# Fitting a minibinder to the strands and loops of a DUF4926 protein

The site on this target, a DUF4926 domain-containing protein from Cyanophyceae, posed a problem of mixed chemistry. Its strands presented leucine, valine and methionine side chains with a glutamate among them, while the neighbouring loops carried both acidic and basic groups. A binder had to cover nonpolar surface without stripping water from charges and leaving them unpaired.

Target sequence: MTQPKLLDTVALLIKLPSDRLSLVEENSLALEELPIGLVGTIVHIYDRDDALCRYLVEFSDSQGREYAMATLQAQDFLVLQYELVTV

Starting design, a helical minibinder of 93 residues: SREMERLRAKALEFLRILRGELEEDERETGVDYSLQFPLVDSYILWAERARTLAQLRATRNKARFFYERLRRESGNRRFVRQITEAFDEILGQ

Structure prediction before any mutation:
């Protein structure tokens, strides 16, 4: 099983209430709960010596504008690992 | 692909200037950029690794949105002026 890495695309395995979010736009969907399956990107890893490694995940709208971030643990998301990589 | 490499170069130039200006603003004002530094660093990495024009355009758009938020939210007029001049010169058209 691959460890989550910077810039990995991930999907939520939990719902995220608004009090778990940062960089929330006042008029954005982030005032609501973020649903299971919502796709985000790992933008930072808070490295630790144990299984409590934490990941900063950015959520963006269809135009690429970031509207929320959350600090998650690996069990909170699924790494989407079958995306094709062009060589 | 000449268009792609030109856009990559512009995105990287702007993002690296923006990263330096974040450091200067933090030094001057004590503002907490602990969330902004990872973002700009990830955008730089994305620009370096992008393999398509669409990916580079997406990175350029993320850089623009990030800059717009910094410009809107900062009270440091020197910082705002510097990042605005850089944006206009490098990504403005």
């Amino acid at each position: 099983m691959t460890q989550p890495k910077l810039l990995d695309t991930v999907a939520l395995l939990i719902k995220l209430p608004s009090d778990r979010l940062s960089l929330v736009e006042e008029n954005s969907l982030a005032l609501e709960e973020l649903p299971i399956g919502l796709v985000g990107t790992i933008v930072h890893i808070y490295d630790r010596d144990d299984a409590l490694c934490r990941y900063l995940v950015e959520f963006s709208d269809s135009q690429g504008r970031e509207y929320a971030m959350a600090t998650l643990q690996a069990q909170d998301f699924l790494v989407l690992q079958y995306e094709l990589v062009t060589v | 692909s000449r268009e792609m490499e030109r856009l990559r170069a512009k995105a990287l130039e702007f993002l690296r200037i923006l990263r330096g200006e974040l450091e200067e603003d933090e030094r001057e004002t004590g503002v907490d950029y602990s969330l902004q530094f990872p973002l700009v660093d990830s955008y730089i990495l994305w620009a370096e690794r992008a393999r398509t024009l669409a990916q580079l355009r997406a990175t350029r758009n993320k850089a623009r949105f990030f800059y717009e938020r910094l410009r809107r939210e900062s009270g440091n007029r020197r910082f705002v002026r510097q990042i605005t001049e850089a944006f206009d010169e490098i990504l403005g058209q």

All structures and changes in binding described here came from computation, not experiment. Each trial applied one or more swaps to the working design, meaning the best sequence up to that point.

## Trial 1: L39F

Binder L39, in helix 2, lay against target V43, E58 and M69. When it was swapped for phenylalanine, predicted affinity was far lower, and the starting sequence remained the working design. The model could not place the variant reliably, which suggested that the rigid ring did not fit the space leucine had occupied on the strands.

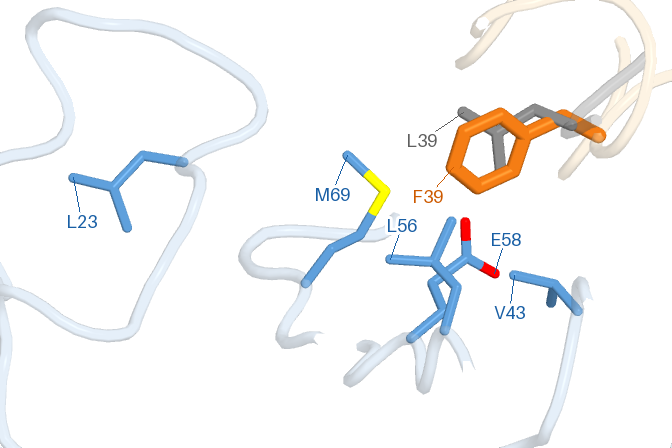
L39F, with the old side chain in gray, the new one in orange, and target L23, V43, L56, E58 and M69 in blue. The close-ups each come from a single predicted structure, whose polar contacts are dashed; the text follows the consensus of the predictions, so the two can differ.

## Trial 2: R51K

R51 sat in a binder loop and had no consistent partner on the target. Lysine there was predicted to be harmless but no improvement, so arginine stayed. The lysine was equally unengaged, as seemed reasonable for a swap that preserved charge outside the interface.

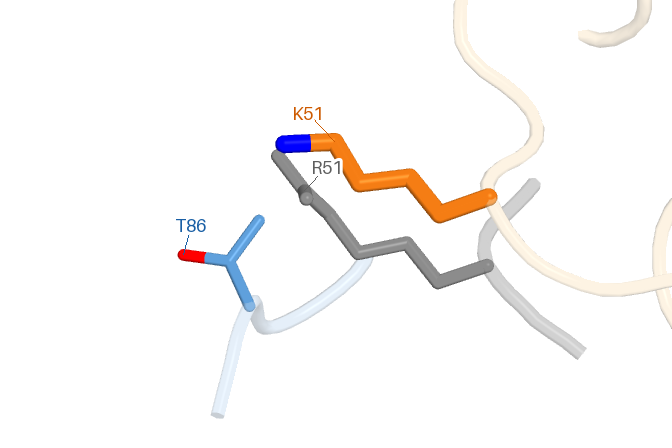
R51K, shown with target T86.

## Trial 3: F65G

This swap removed the ring of binder F65, in helix 3, which rested on target loop residues G64 and R65. By the model, the variant was much less likely to bind, and it was dropped. No convincing complex emerged. Glycine leaves its backbone exposed, so target G64 probably offered a good seat for a flat ring. A glycine in the binder may also have loosened helix 3.

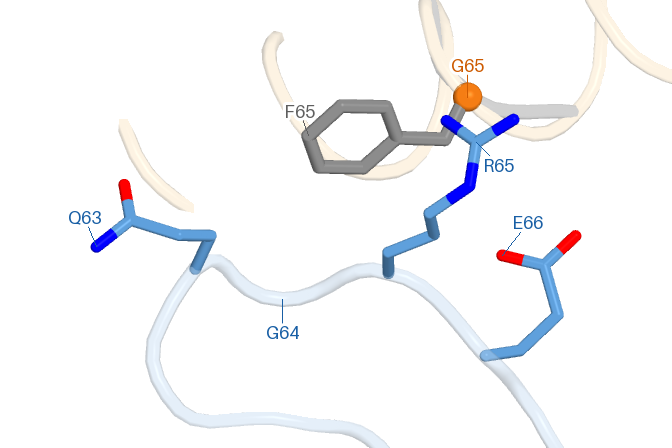
F65G superimposed on the working design's pose, beside target Q63, G64, R65 and E66.

## Trial 4: L35D

Aspartate replaced binder L35, a helix 2 residue touching target L56 and M69. The predicted effect was strongly negative, and leucine was retained. The variant had no dependable binding position, probably because a carboxylate against those nonpolar side chains would shed water and gain nothing in return.

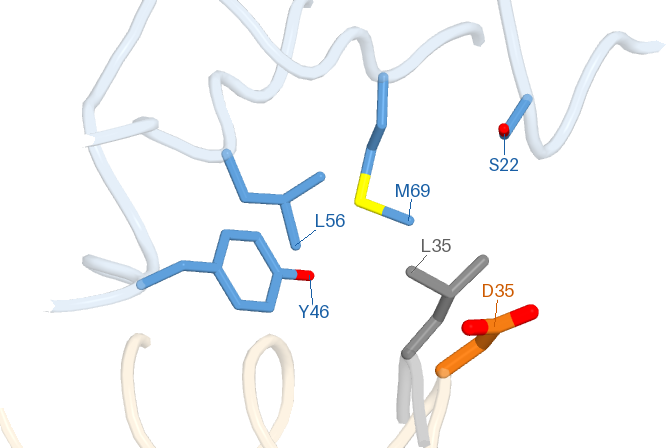
L35D overlaid on the working design's pose, with target S22, Y46, L56 and M69.

## Trial 5: Y43W, F65G and E89A

Binder Y43, in helix 2, leaned on target E58 and hydrogen-bonded to it, F65 covered target G64 and R65, and E89, in helix 4, lay outside the interface. With tryptophan, glycine and alanine in their respective places, the variant greatly underperformed in silico and was discarded. Its placement was uncertain. F65G had done as much by itself, so the other two swaps could not be judged.

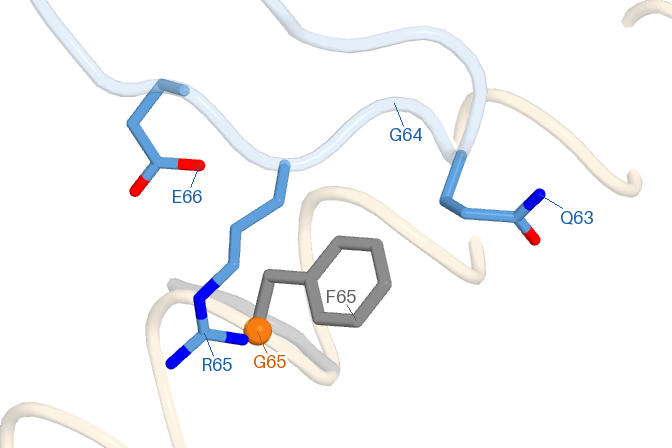
F65G from this variant, set onto the working design's pose near target Q63, G64, R65 and E66.

## Trial 6: S42Y

The small S42 of binder helix 2, which touched target V43, became tyrosine. This was predicted to be very harmful and was not adopted. The model found no clear bound arrangement. The helix likely passed too close to the strand here to admit an aromatic ring.

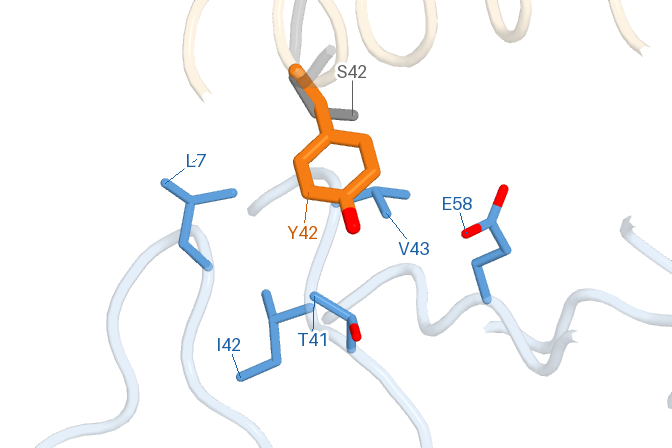
S42Y among target L7, T41, I42, V43 and E58.

## Trial 7: P38L, S42A and W46M

Three residues of binder helix 2 changed together: P38, against target H44, became leucine; S42, against target V43, became alanine; and W46, against target L7, became methionine. Predicted affinity was much higher, and all three swaps entered the working design.

L38 still met target H44 and also reached target Y46 and L56, while A42 and M46 kept their predecessors' partners. Leucine may have both widened the nonpolar contact and regularized the helix, alanine suited a valine neighbour, and flexible methionine could adapt to a leucine. Any of these might have contributed, since none was tested alone.

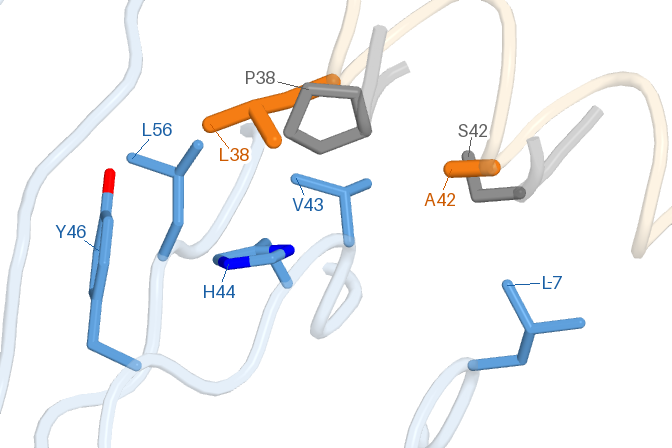
P38L and S42A facing target L7, V43, H44, Y46 and L56.

## Trial 8: A42S, M46E and F65G

Binder A42, beside target V43, reverted to serine, and M46, beside target L7, became glutamate. F65, by now spanning target Q63, G64 and R65, became glycine. The combination underperformed in silico and was set aside.

S42 and E46 touched the same partners as before, but G65 lost hold of the loop. Binder K62 also lost its hydrogen bonds to target S60 and the G64 backbone, and binder E68 its salt bridge to target R65. The ring may have supported these nearby polar contacts, though the three swaps could not be separated.

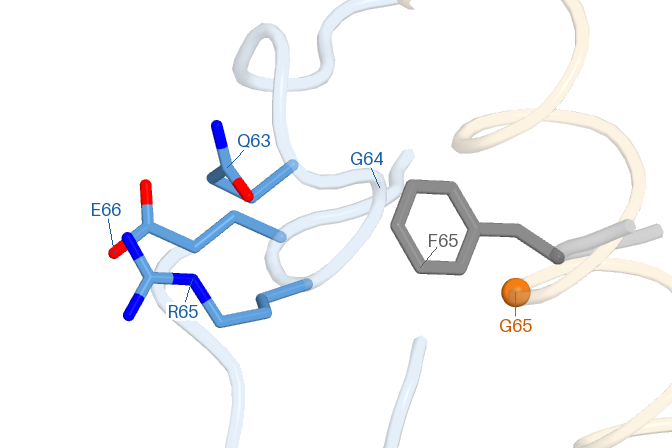
F65G opposite target Q63, G64, R65 and E66.

## Trial 9: L45F

Phenylalanine took the place of binder L45, which nestled against target L6 and L7 from helix 2. The model made this variant far less likely to bind, so L45 remained. The ring reached both leucines, but binder Y43 no longer lay snugly against target E58. The extra bulk perhaps shifted the helix, although the contacts hardly explained so large a penalty.

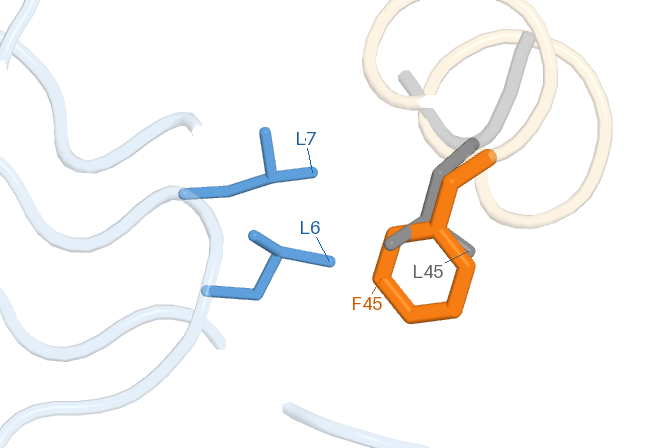
L45F next to target L6 and L7.

## Trial 10: A42I, L45I and R69V

Isoleucine replaced binder A42, at target V43, and binder L45, at target L6 and L7. Valine replaced R69 of helix 3, which touched target V24, formed salt bridges with target E25 and E66, and hydrogen-bonded to the E66 backbone. Together they had a large negative predicted effect, and none was kept. The complex could not be modelled with confidence. Crowding at 42, lost charge pairing and the poor helix propensity of beta-branched residues were all plausible causes.

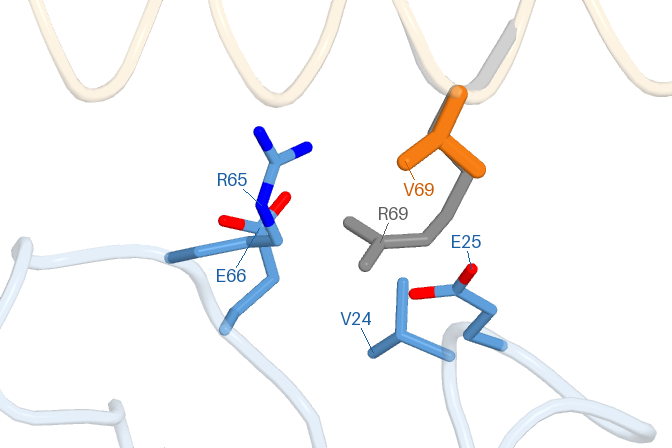
R69V mapped onto the working design's pose, with target V24, E25, R65 and E66.

## Trial 11: Q36K, A42S and Y43I

In binder helix 2, the unengaged Q36 became lysine, A42 on target V43 became serine, and Y43, the partner of target E58, became isoleucine. Predicted affinity fell steeply, leaving the working design unchanged.

K36 found no partner, S42 still met target V43, and I43 fell out of contact. Elsewhere, binder K62 gained a salt bridge to target E66, while binder E68 lost its bridge to target R65. Losing the tyrosine was a reasonable suspect, but this trial did not isolate it.

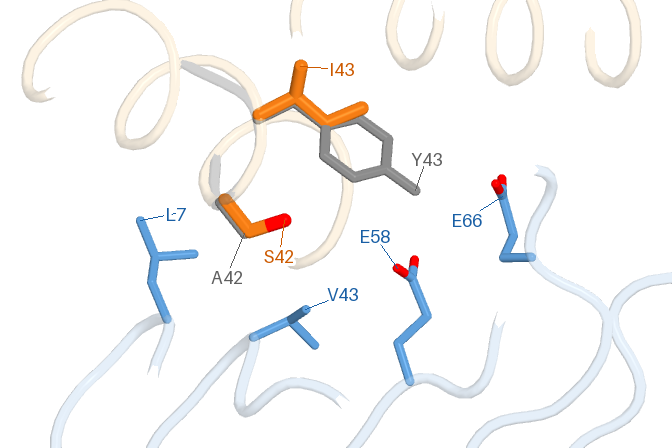
A42S and Y43I with target L7, V43, E58 and E66.

## Trial 12: R49N

Binder R49, in helix 2, only grazed target L6 and L7. Shortening it to asparagine was predicted to be harmful, so arginine was kept. N49 made no lasting contact. Such a faint interaction explained little, and asparagine's weaker preference for helices may have mattered too.

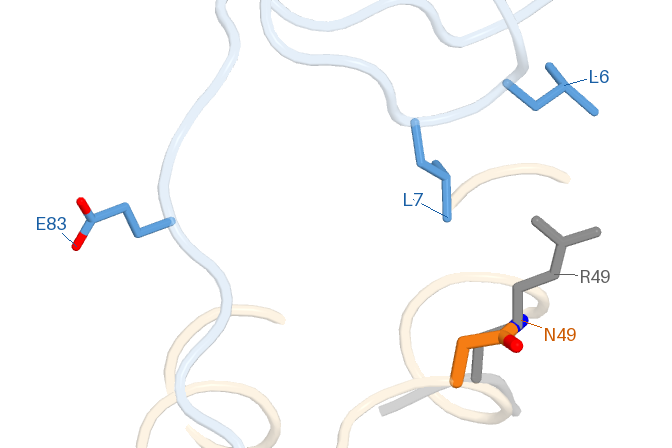
R49N near target L6, L7 and E83.

## Trial 13: L39A, Y43I and E68N

Binder L39, which contacted target V43, E58 and M69, was trimmed to alanine. Y43, bonded to target E58, became isoleucine, and E68, paired with target R65 from helix 3, became asparagine. The variant underperformed by a wide margin in silico and went no further. It lacked a well-defined position on the target. Nonpolar bulk, a hydrogen bond and a salt bridge were all given up at once, leaving their shares unknown.

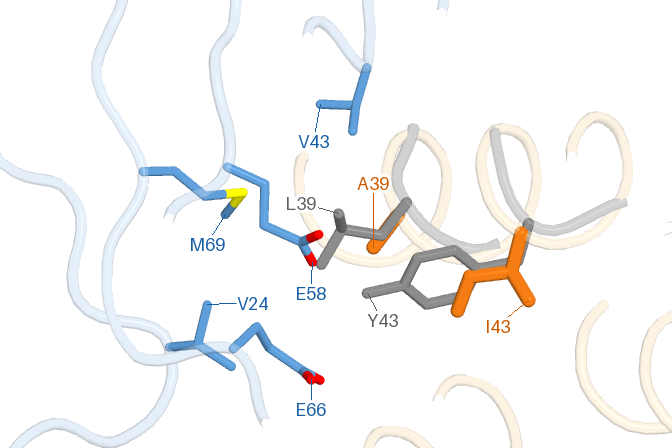
L39A and Y43I superimposed on the working design's pose, amid target V24, V43, E58, E66 and M69.

## Trial 14: Y43M

Here binder Y43, the hydrogen-bond partner of target E58, was swapped by itself for methionine. The predicted effect was sharply negative, and tyrosine stayed.

M43 did not engage the target. Binder L39 picked up target E66, but binder L38 lost target Y46, and binder K62 and F65 lost their contacts with target G64. Tyrosine probably helped position the wider interface by satisfying a glutamate among nonpolar groups, which methionine, lacking a side-chain donor, could not do.

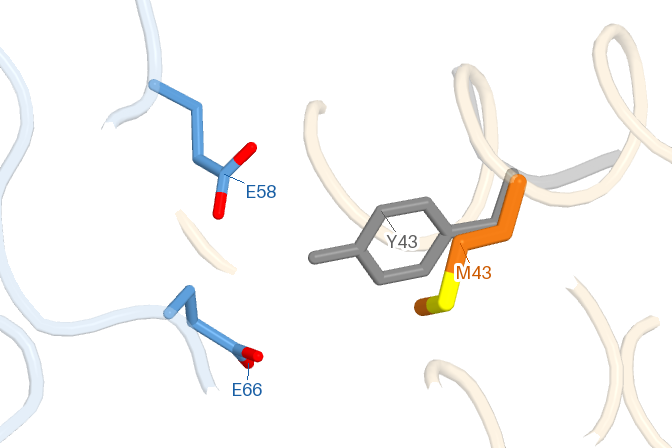
Y43M beside target E58 and E66.

## Trial 15: R69E

This swap reversed the charge of binder R69, which bridged target E25 and E66 while lying near the like-charged target R65. Binding became much less likely, by the model, and the swap was rejected. No trustworthy pose was obtained. Repulsion from the two target glutamates presumably outweighed any attraction to the target arginine.

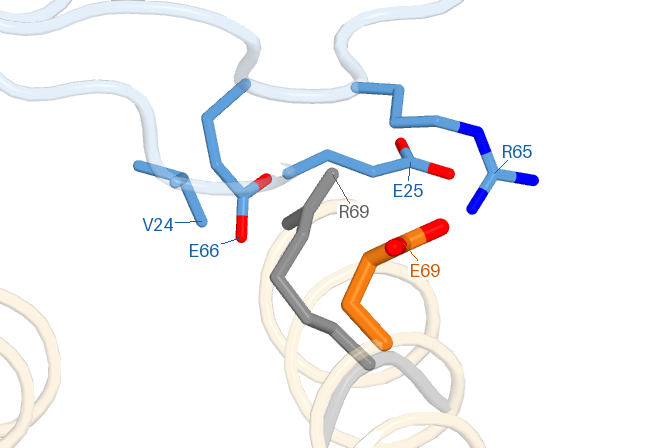
R69E overlaid on the working design's pose, near target V24, E25, R65 and E66.

## Trial 16: A58I

Binder A58, in helix 3, had no regular contact with the target. Its isoleucine variant outperformed in silico and became the working design.

I58 reached target Q63, binder N61 gained a hydrogen bond to that residue's backbone, and binder K62 settled against target G64. In exchange, binder L38 lost target L56, and binder R69 its bond to the target E66 backbone. The larger side chain seemed to fill unused space and seat helix 3 more closely along the loop.

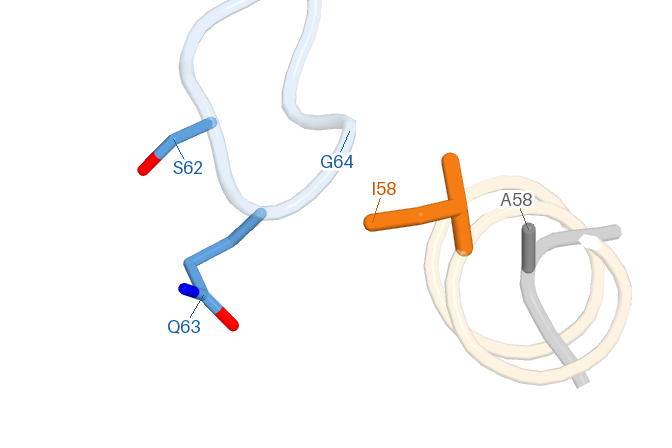
A58I alongside target S62, Q63 and G64.

## Trial 17: E73R

Arginine replaced binder E73, a helix 3 residue without a stable target partner. Predicted affinity was essentially unchanged, and the swap was not carried forward. R73 did donate a hydrogen bond to the backbone of target V24, but that may only have repaid the cost of displacing water and ordering a long side chain.

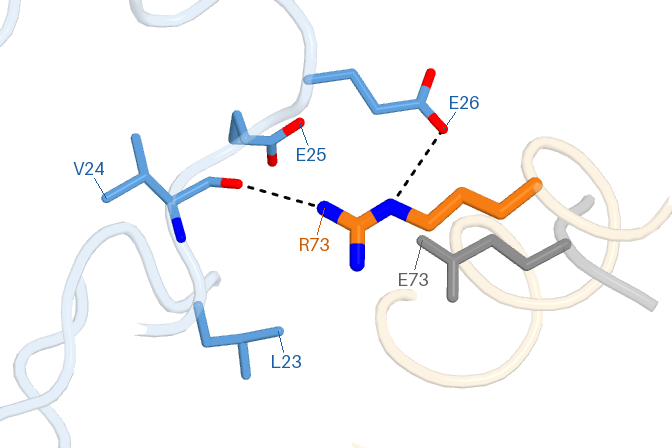
E73R with target L23, V24, E25 and E26.

## Trial 18: R69K

Binder R69, still salt-bridged to target E25 and E66, became lysine. The swap was predicted to be harmless, though with no gain, so the working design kept arginine. K69 merely brushed target L23 and E66. Set against R69E, this suggested that positive charge near the acidic loops mattered more than the exact salt bridges.

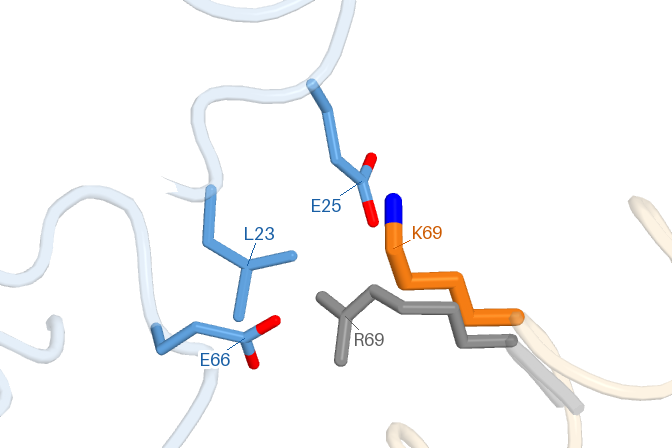
R69K facing target L23, E25 and E66.

## Trial 19: R78A

Binder R78, which sat away from the target in helix 4, was cut back to alanine. The predicted effect was neutral, and the swap was left out. A78 also stood clear of the interface. Binder L35 gained a contact with target L23, apparently of little consequence.

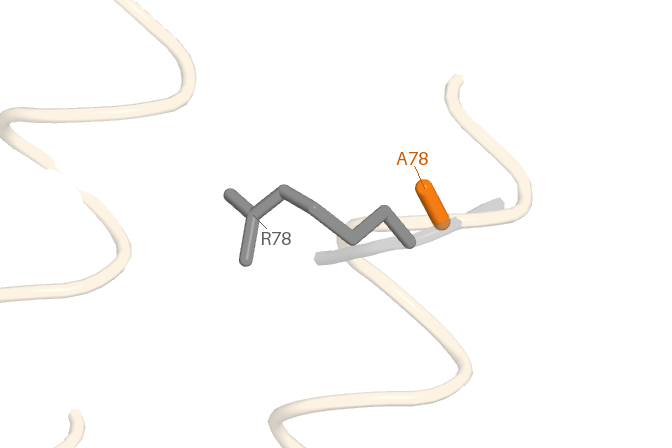
R78A, with no target residue near enough to draw.

## The resulting design: P38L, S42A, W46M and A58I

The best design overall came from trial 16 and carried the three swaps of trial 7 plus A58I. Its predicted affinity was far higher than that of the start, and its interface was modelled with confidence.

Final sequence: SREMERLRAKALEFLRILRGELEEDERETGVDYSLQFLLVDAYILMAERARTLAQLRITRNKARFFYERLRRESGNRRFVRQITEAFDEILGQ

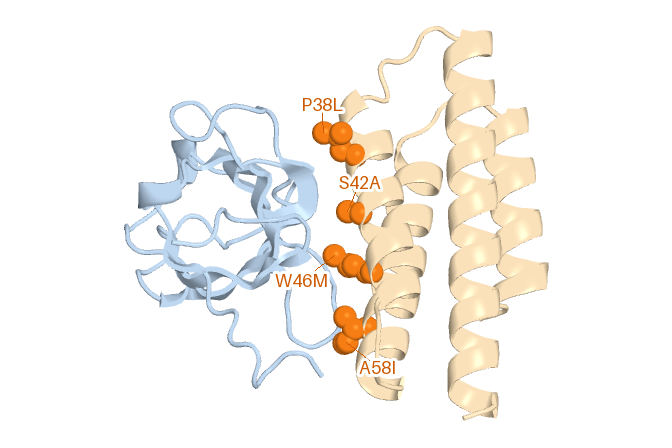
The whole final complex, with the target in pale blue, the binder in pale orange and the side chains changed from the start as orange spheres.

## What the predictions favored

Along helix 2, the predictions favored closely fitted nonpolar side chains: L35 on target M69, L38 on target H44 and Y46, L39 on target V43 and M69, L45 on target L6 and L7, and M46 on target L7. Position 42 appeared to need a small residue against target V43. The polar exception was Y43, whose hydroxyl served target E58.

Along helix 3, they favored covering the target's loop, with I58 at target Q63 and the F65 ring over target G64 and R65. Polar partners surrounded these: N61 for the target Q63 backbone, K62 for target E58, S60 and G64, E68 for target R65, and R72 for target E25, although none of those four was varied alone. Position 69 accepted either arginine or lysine near the target's acidic loops.

Swaps at binder positions 51, 73 and 78 made little predicted difference. The choices to avoid, by the model, were aromatic rings at 39, 42 or 45, negative charge at 35 or 69, asparagine at 49, and removal of the Y43 or F65 side chain.